The binder covered a mostly helical surface of its target, a flavin reductase like domain-containing protein from Eubacteriales. Several arginines lent this surface positive charge, while tryptophans, aliphatic side chains and a few small residues made up most of the remainder.

Target sequence: MDFQDKRYDVFRMFNDRWALVTAGDIEHYNTMTIGWGSLGTIWGPPHNGRSIVTVYVSPDRYTHEFLEKNDYFTVSFFPEEYRRDLALLGSRSGRNGDKVAETALTPLAVAHGVDFAQAELTFVCRKLYSHQFEAEKVPEEVHDWIYTRVSPHTMFIGEIVDVIER

Starting sequence of the 88-residue minibinder: HSGENLRDLARDIEDVFRLYGLDDIADELEDKIANMTPEDLVDFLVEQGVTKDPELLSKVLDVFMSYAVSDGDDDIFNAMVELEEAAQ

The two are predicted to dock like this:
């Protein structure tokens, strides 16, 4: 079945299940857990828009550097049994060591990036656009909740160029 | 701002306690959290018997994991590990 004909639980898949966003190649990559994202369509002629994944990563995170420097990123989803491994990858920085080695996850080289053997679904994305949120344009209650203590997130939009299911 | 992250975490744990009818424990946590380290919070949770109730422990651990991910907070993740070890 073509991925465009599949149903995704779009309000739960990021928020409740999380994902790993990963950029770089198997020799030099970084990954982190994200809880915010979306699937959608942008640009293109009628009925033939580009299928996209949008993710949000703070400039404060090491993975942000990899997302800026690479043309591609992957977004990977996992069975519930790996939730604790995702919690580790979202809380620790890869700047000071190989945090993936502390988990049960096995990195795999794929075309244009890095996936994981344990991932049940991976979108391979070509980066189309990025923009850091302008804090003054964010609703006041959101700004007061997070942007007084964390740099505004950068939105990264990537076109889905491959889907890997396991 | 790590102290503020711990207080937000505690508020969600208080909500879990209240959901399970443990309002007195939630009130005690609210009174004490301003002066707690993550280790102190783990000690409190152990003293209240959280480690002896698998369903309650599971909900509390998920709160720790969620906040550890939200701000990339290694101290919160390590506190979660301490709570897990105390339950073994």
């Amino acid at each position: 079945m073509d991925f465009q004909d599949k149903r995704y639980d779009v309000f739960r898949m990021f928020n409740d299940r999380w994902a790993l966003v990963t950029a770089g190649d198997i020799e030099h990559y970084n990954t982190m857990t994200i809880g915010w994202g979306s699937l959608g369509t942008i640009w293109g002629p009628p009925h033939n828009g580009r299928s996209i994944v949008t993710v949000y990563v703070s400039p404060d995170r090491y993975t942000h550097e990899f997302l800026e420097k690479n043309d591609y990123f992957t977004v990977s989803f996992f069975p519930e049994e790996y939730r604790r491994d995702l919690a580790l990858l979202g809380s620790r920085s890869g700047r000071n060591g190989d945090k993936v080695a502390e988990t049960a996850l096995t990195p795999l080289a794929v075309a244009h990036g890095v996936d994981f053997a344990q991932a049940e679904l991976t979108f391979v994305c070509r980066k189309l656009y990025s923009h850091q949120f302008e804090a003054e344009k964010v609703p006041e209650e959101v700004h007061d909740w997070i942007y007084t203590r964390v740099s505004p997130h950068t939105m990264f939009i990537g076109e889905i160029v491959d889907v890997i299911e396991r | 701002h790590s102290g503020e992250n711990l207080r937000d975490l505690a508020r969600d744990i208080e909500d879990v306690f209240r959901l399970y009818g443990l309002d007195d424990i939630a009130d005690e946590l609210e009174d004490k959290i301003a002066n707690m380290t993550p280790e102190d919070l783990v000690d409190f949770l152990v003293e209240q018997g959280v480690t002896k109730d698998p369903e309650l422990l599971s909900k509390v651990l998920d709160v720790f994991m969620s906040y550890a991910v939200s701000d990339g907070d290694d101290d919160i993740f390590n506190a979660m590990v301490e709570l897990e070890e105390a339950a073994q």

All structures were modelled, and every effect on binding was a prediction drawn from them rather than a measurement.

At the start, the binder met the target through two helices. On helix 4, Asp62 and Asp71 formed salt bridges with target Arg83 and Arg149 respectively, and Met65 and Val69 both lay against target Ala87. On helix 5, Asp74, Phe77 and Asn78 gathered around target Arg92, while Met80 and Glu84 met target Arg84. Each step made one substitution in the template, meaning the best design so far, and was judged against it.

## Step 1: M80E

The interface after M80E was predicted to be far less stable. Binder Met80 had rested against target Arg84, and the glutamate formed a salt bridge with the same residue. That arginine already had a partner in binder Glu84, so a second carboxylate may have cost more in repulsion and lost hydration than it returned. The template was unchanged.

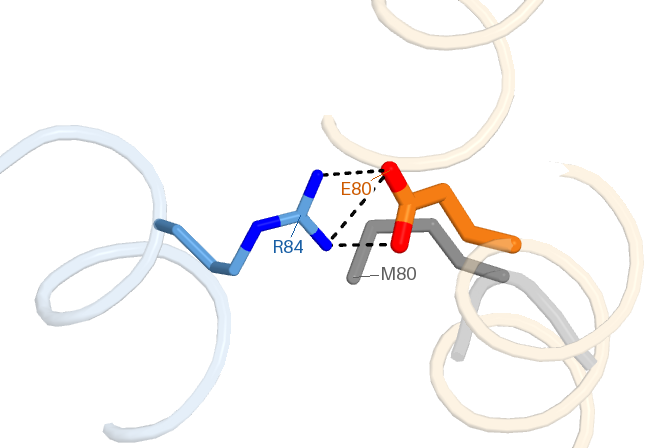
M80E beside target Arg84, with the old side chain in gray, the new one in orange and the target in blue. Only one of the repeated predictions is pictured each time, with dashes for its possible hydrogen bonds; the text counts only contacts that most of the models share.

## Step 2: G72M

For G72M, the computed verdict was far worse binding. Gly72, in the binder loop between helices 4 and 5, had only grazed target Arg61, Gly90 and Ser91. The variant could not be placed reliably on the target, perhaps because the turn needed the small size or backbone freedom of glycine, which was kept.

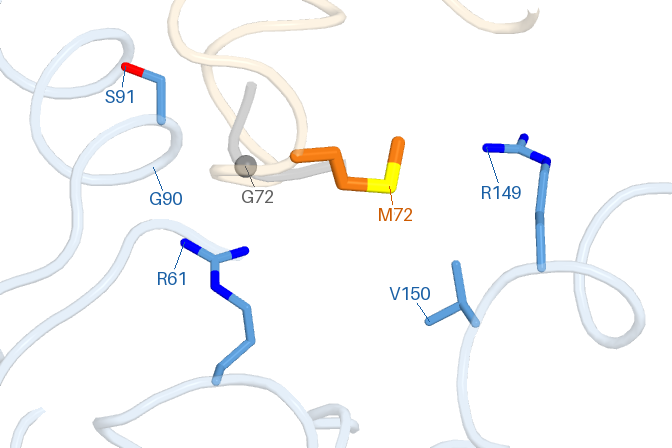
G72M laid onto the earlier design's pose, near target Arg61, Gly90, Ser91 and Arg149.

## Step 3: E84N

The predicted effect of E84N on binding was a large reduction. Binder Glu84 had both lain along target Arg84 and paired with its charge, whereas the asparagine variant had no dependable bound arrangement. A shorter, neutral side chain presumably could not replace those interactions, and Glu84 stayed.

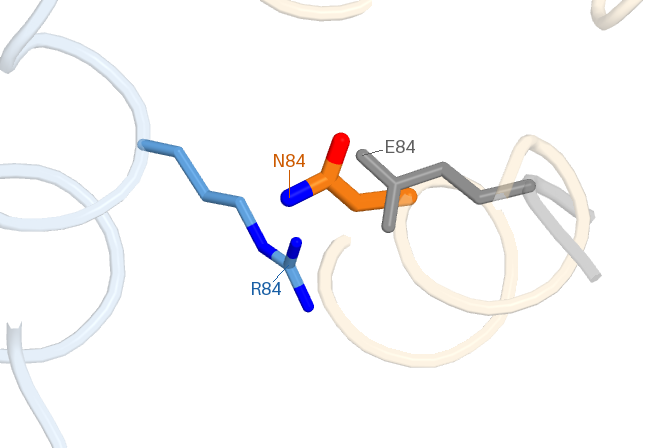
E84N shown with target Arg84.

## Step 4: M80A

With M80A, the modelled interface was about as stable as before, and the template stood. Alanine gave up the methionine's contact with target Arg84 and made no lasting one of its own. That packing therefore seemed dispensable, which suggested that the penalty in step 1 had come from adding glutamate rather than removing methionine.

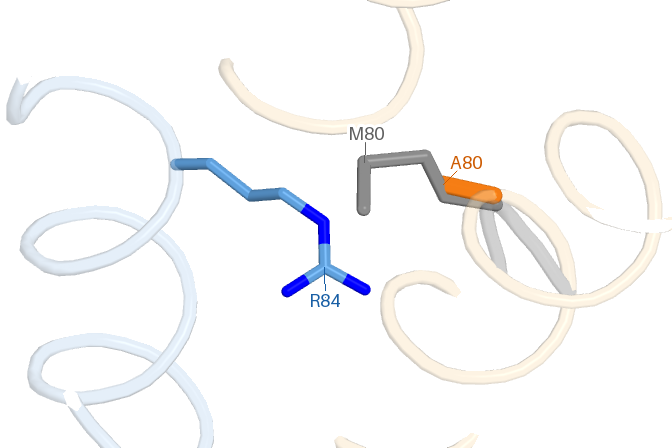
M80A shown with target Arg84.

## Step 5: D74E

D74E was judged better in predicted binding and entered the template. On binder helix 5, Asp74 had packed against target Arg92 and formed a salt bridge with it, and glutamate did both as well. A hydrogen bond between the backbones of this residue and target Ser91 was not seen here, although it reappeared in later models containing Glu74. The extra methylene may have let the charges meet with less strain, but the contacts alone did not explain the gain.

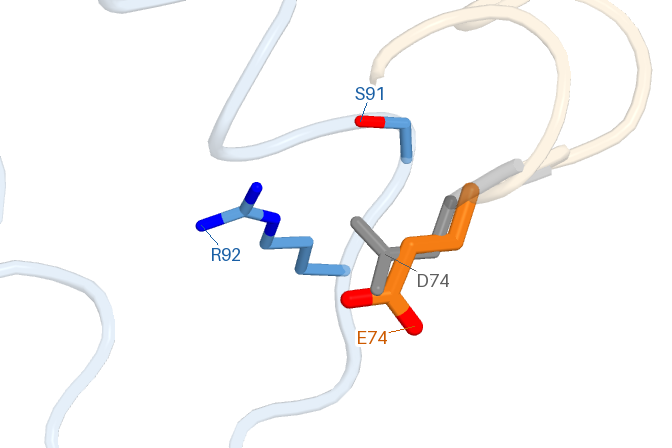
D74E beside target Ser91 and Arg92.

## Step 6: S70L

Against the new template, the computed effect of S70L was an improvement in binding. Ser70, on binder helix 4, had made no persistent contact with the target, while leucine reached target Trp145. An aliphatic side chain laid against an indole ring shields nonpolar surface from water, which was the likely source of the gain. Leu70 was carried forward with Glu74.

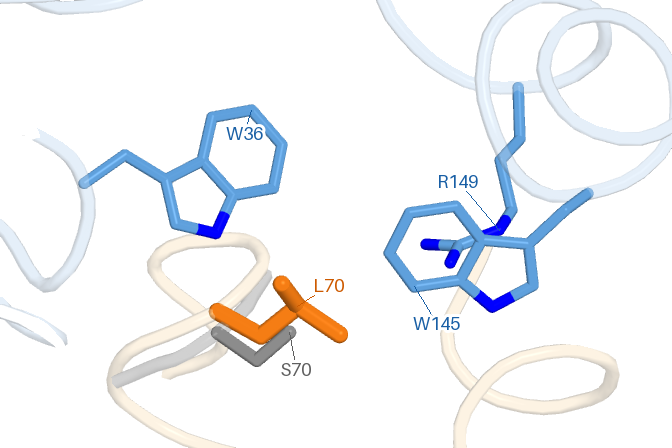
S70L with target Trp36, Trp145 and Arg149.

## Step 7: F77V

After F77V, the interface was expected to be far less stable. The ring of binder Phe77 had spanned target Ala87, Leu88, Ser91 and Arg92, and with valine no credible complex emerged. A short, branched side chain probably could not cover the same stretch, and it is also less suited to a helix. Phe77 was retained.

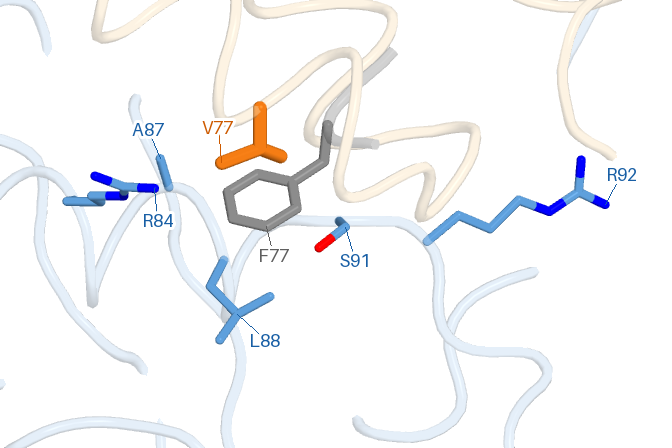
F77V among target Arg84, Ala87, Leu88, Ser91 and Arg92.

## Step 8: V69A

The prediction for V69A was worse binding, so valine remained. Binder Val69 had touched target Trp18, Thr33 and Ala87, and alanine no longer reached Thr33.

Other contacts shifted too. Binder Leu70 moved from target Trp145 to Trp18, which binder Ser66 also met, and binder Asn5 gained a hydrogen bond to target Arg149. Binder Asp71 lost its salt bridge to that arginine, and binder Glu84 its packing against target Arg84. An underfilled site may have let the binder settle less favorably.

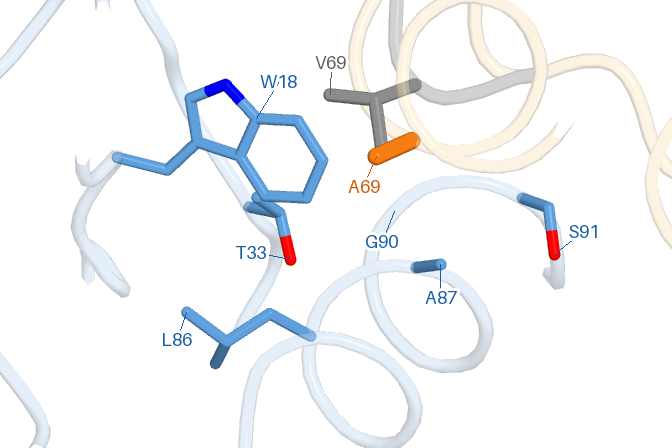
V69A with target Trp18, Thr33, Ala87 and their neighbors.

## Step 9: A68Y

A68Y brought a large reduction in predicted binding and was set aside. Ala68, on binder helix 4, had lain just within reach of target Gly90 and Ser91, and the tyrosine variant had no well-defined position on the target. The light contact of alanine may have marked a narrow gap, with no room for an aromatic ring.

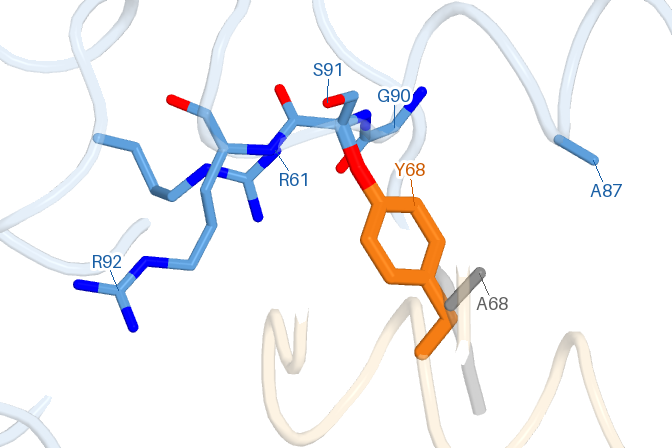
A68Y near target Arg61, Ala87, Gly90, Ser91 and Arg92.

## Step 10: F77M

The interface after F77M was computed to be far less stable, and the template kept its phenylalanine. Although longer and more flexible than valine, methionine also yielded no trustworthy complex. Together the two variants suggested that the target patch from Ala87 to Arg92 called for a broad, flat ring, and that hydrophobicity alone was insufficient.

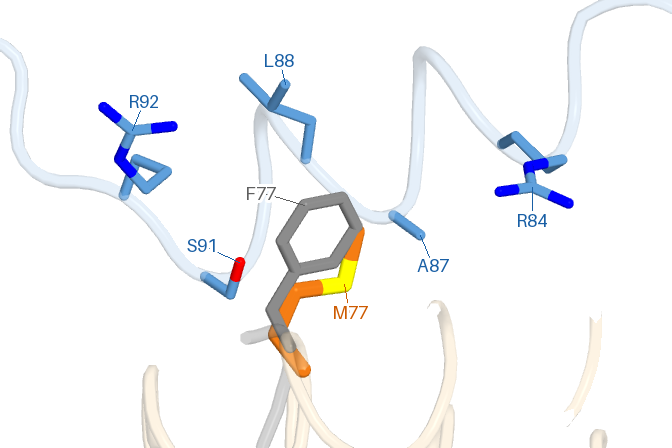
F77M among target Arg84, Ala87, Leu88, Ser91 and Arg92.

## Step 11: G72T

For G72T, the modelled verdict was far worse binding. Where glycine had made only glancing contact, threonine packed against target Arg61 and Ser91 and hydrogen-bonded to the former, while binder Ser66 gained a hydrogen bond to target Arg83. These additions did not account for the result. As with methionine, a side chain here may have strained or crowded the loop, and Gly72 again stayed.

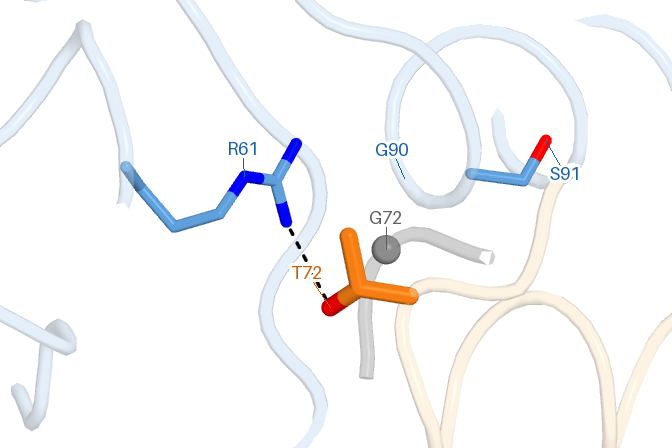
G72T beside target Arg61, Gly90 and Ser91.

## Step 12: D71N

The predicted effect of D71N on binding was roughly neutral, and it was not adopted. Binder Asp71 had formed a salt bridge with target Arg149, whereas asparagine merely brushed that residue and target Ile146. Binder Asp8 took up a salt bridge with the arginine, which may have offset the loss.

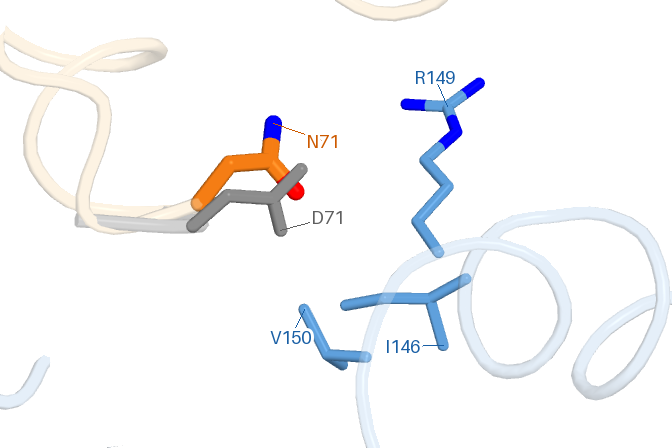
D71N with target Ile146, Arg149 and Val150.

## Step 13: V69L

V69L left the modelled interface far less stable and was dropped. Leucine kept the valine's contacts with target Trp18 and Thr33 but exchanged Ala87 for Gly90. Binder Met65 gained contact with target Arg83, while binder Glu74 lost its backbone hydrogen bond to target Ser91. The larger side chain may have wedged the neighboring backbones apart.

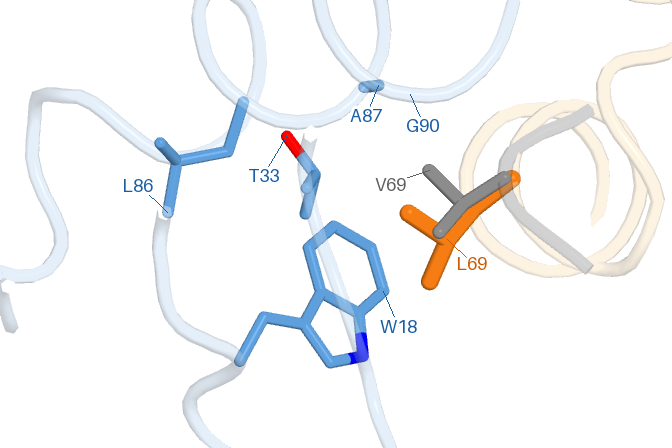
V69L among target Trp18, Thr33, Leu86, Ala87 and Gly90.

## Step 14: E4M

E4M made no clear difference to predicted binding, and the template stood. Glu4, on binder helix 1, had by now been paired with target Arg149. Methionine replaced the salt bridge with packing against the same arginine, and binder His1 lost its contact there. Either the ion pair contributed little or the new packing roughly repaid it.

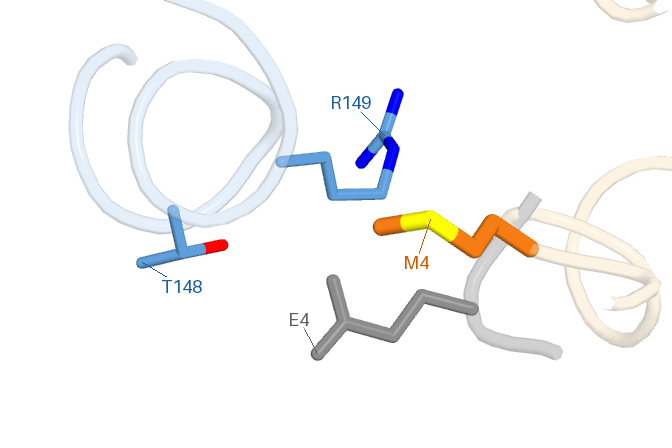
E4M beside target Thr148 and Arg149.

## Step 15: D71F

The computed effect of D71F on binding was an improvement, and it joined the template. Phenylalanine gave up the aspartate's salt bridge and lay against target Ile146 and Arg149. The arginine also gained polar contacts from binder helix 1: a backbone hydrogen bond from Glu4, a hydrogen bond from Asn5 and a salt bridge from Asp8. Since the Asp8 bridge had also appeared with D71N, without benefit, the gain plausibly came from the ring's packing, the added hydrogen bonds, or both.

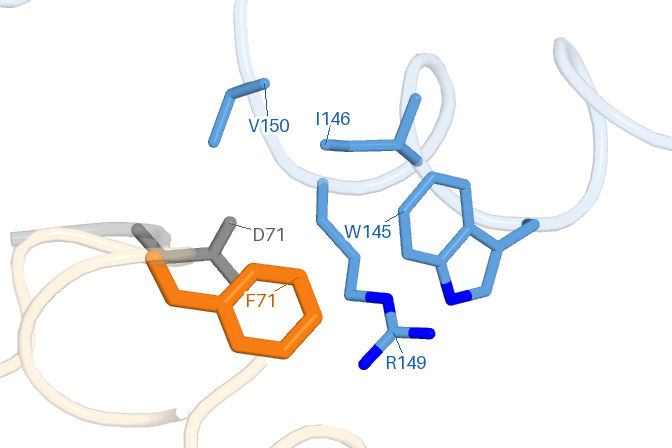
D71F with target Trp145, Ile146, Arg149 and Val150.

## Step 16: M65L

M65L was judged worse in predicted binding and was not kept. On binder helix 4, leucine touched target Arg84 and Ala87 just as methionine had. Binder Ser66 gained a hydrogen bond to target Arg83, and binder His1 lost contact with target Arg149. These changes offered no clear explanation, although a branched side chain may have followed the surface less closely.

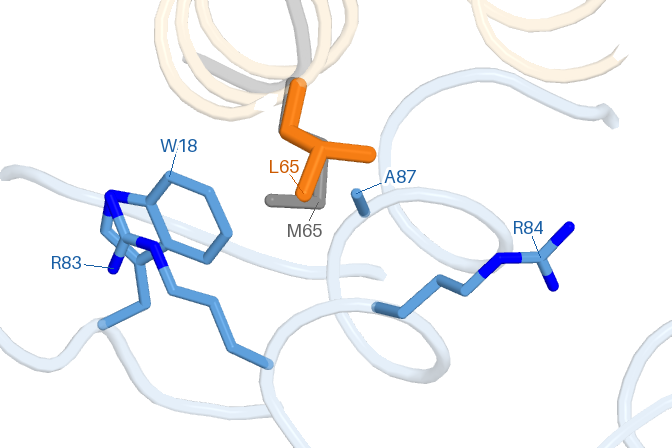
M65L near target Trp18, Arg83, Arg84 and Ala87.

## Step 17: V69N

Relative to the template, the expected effect of V69N was a reduction in binding. Asparagine still met target Trp18 and Thr33 but lost the valine's contact with target Ala87. Its amide gained no hydrogen bond to the target, so it probably shed water without compensation in a largely nonpolar site. Val69 remained.

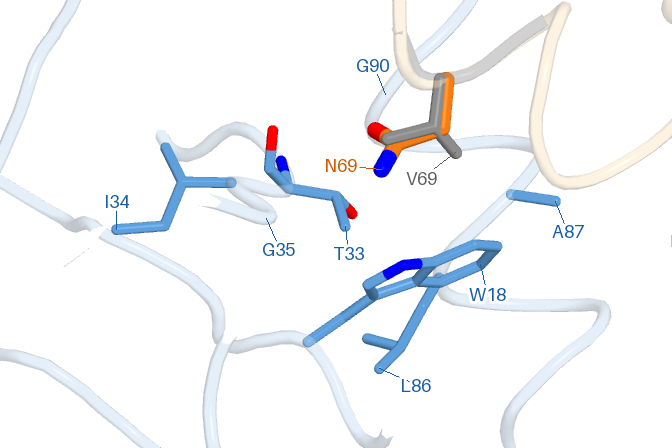
V69N with target Trp18, Thr33, Ala87 and surrounding residues.

## The resulting design

The best design of the series carried S70L+D71F+D74E and was predicted to bind far better than the start, with a confidently modelled interface.

Final sequence: HSGENLRDLARDIEDVFRLYGLDDIADELEDKIANMTPEDLVDFLVEQGVTKDPELLSKVLDVFMSYAVLFGDEDIFNAMVELEEAAQ

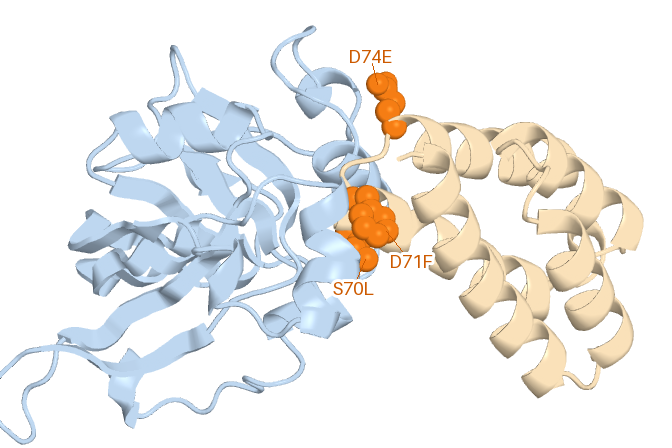
The whole final complex, with the target in pale blue, the binder in pale orange and the side chains that differ from the start as orange spheres.

## What the target asked of a binder

The predictions favored a closely fitted nonpolar center around target Ala87. It was best served by an aromatic ring at binder position 77, a flexible methionine at 65 and valine at 69, where smaller, larger and polar replacements all fared worse. Larger hydrophobic side chains were favored beside this center, with Leu70 against target Trp36 and Trp145 in the final model, and Phe71 against target Ile146 and Arg149.

Among the charged contacts, the models favored glutamate at binder positions 74 and 84, facing target Arg92 and Arg84 respectively. Binder Asn5, Asp8, Asp62 and Asn78 supplied further polar contacts to arginines but were never varied. Not every salt bridge appeared necessary, since position 4 tolerated methionine and position 71 preferred a ring.

The predictions argued against replacing binder Gly72, putting a bulky ring at Ala68, exchanging Glu84 for a short neutral residue, or adding an acid at position 80, where alanine was tolerated. Even on this arginine-rich surface, an added salt bridge or hydrogen bond was no assurance of better predicted binding.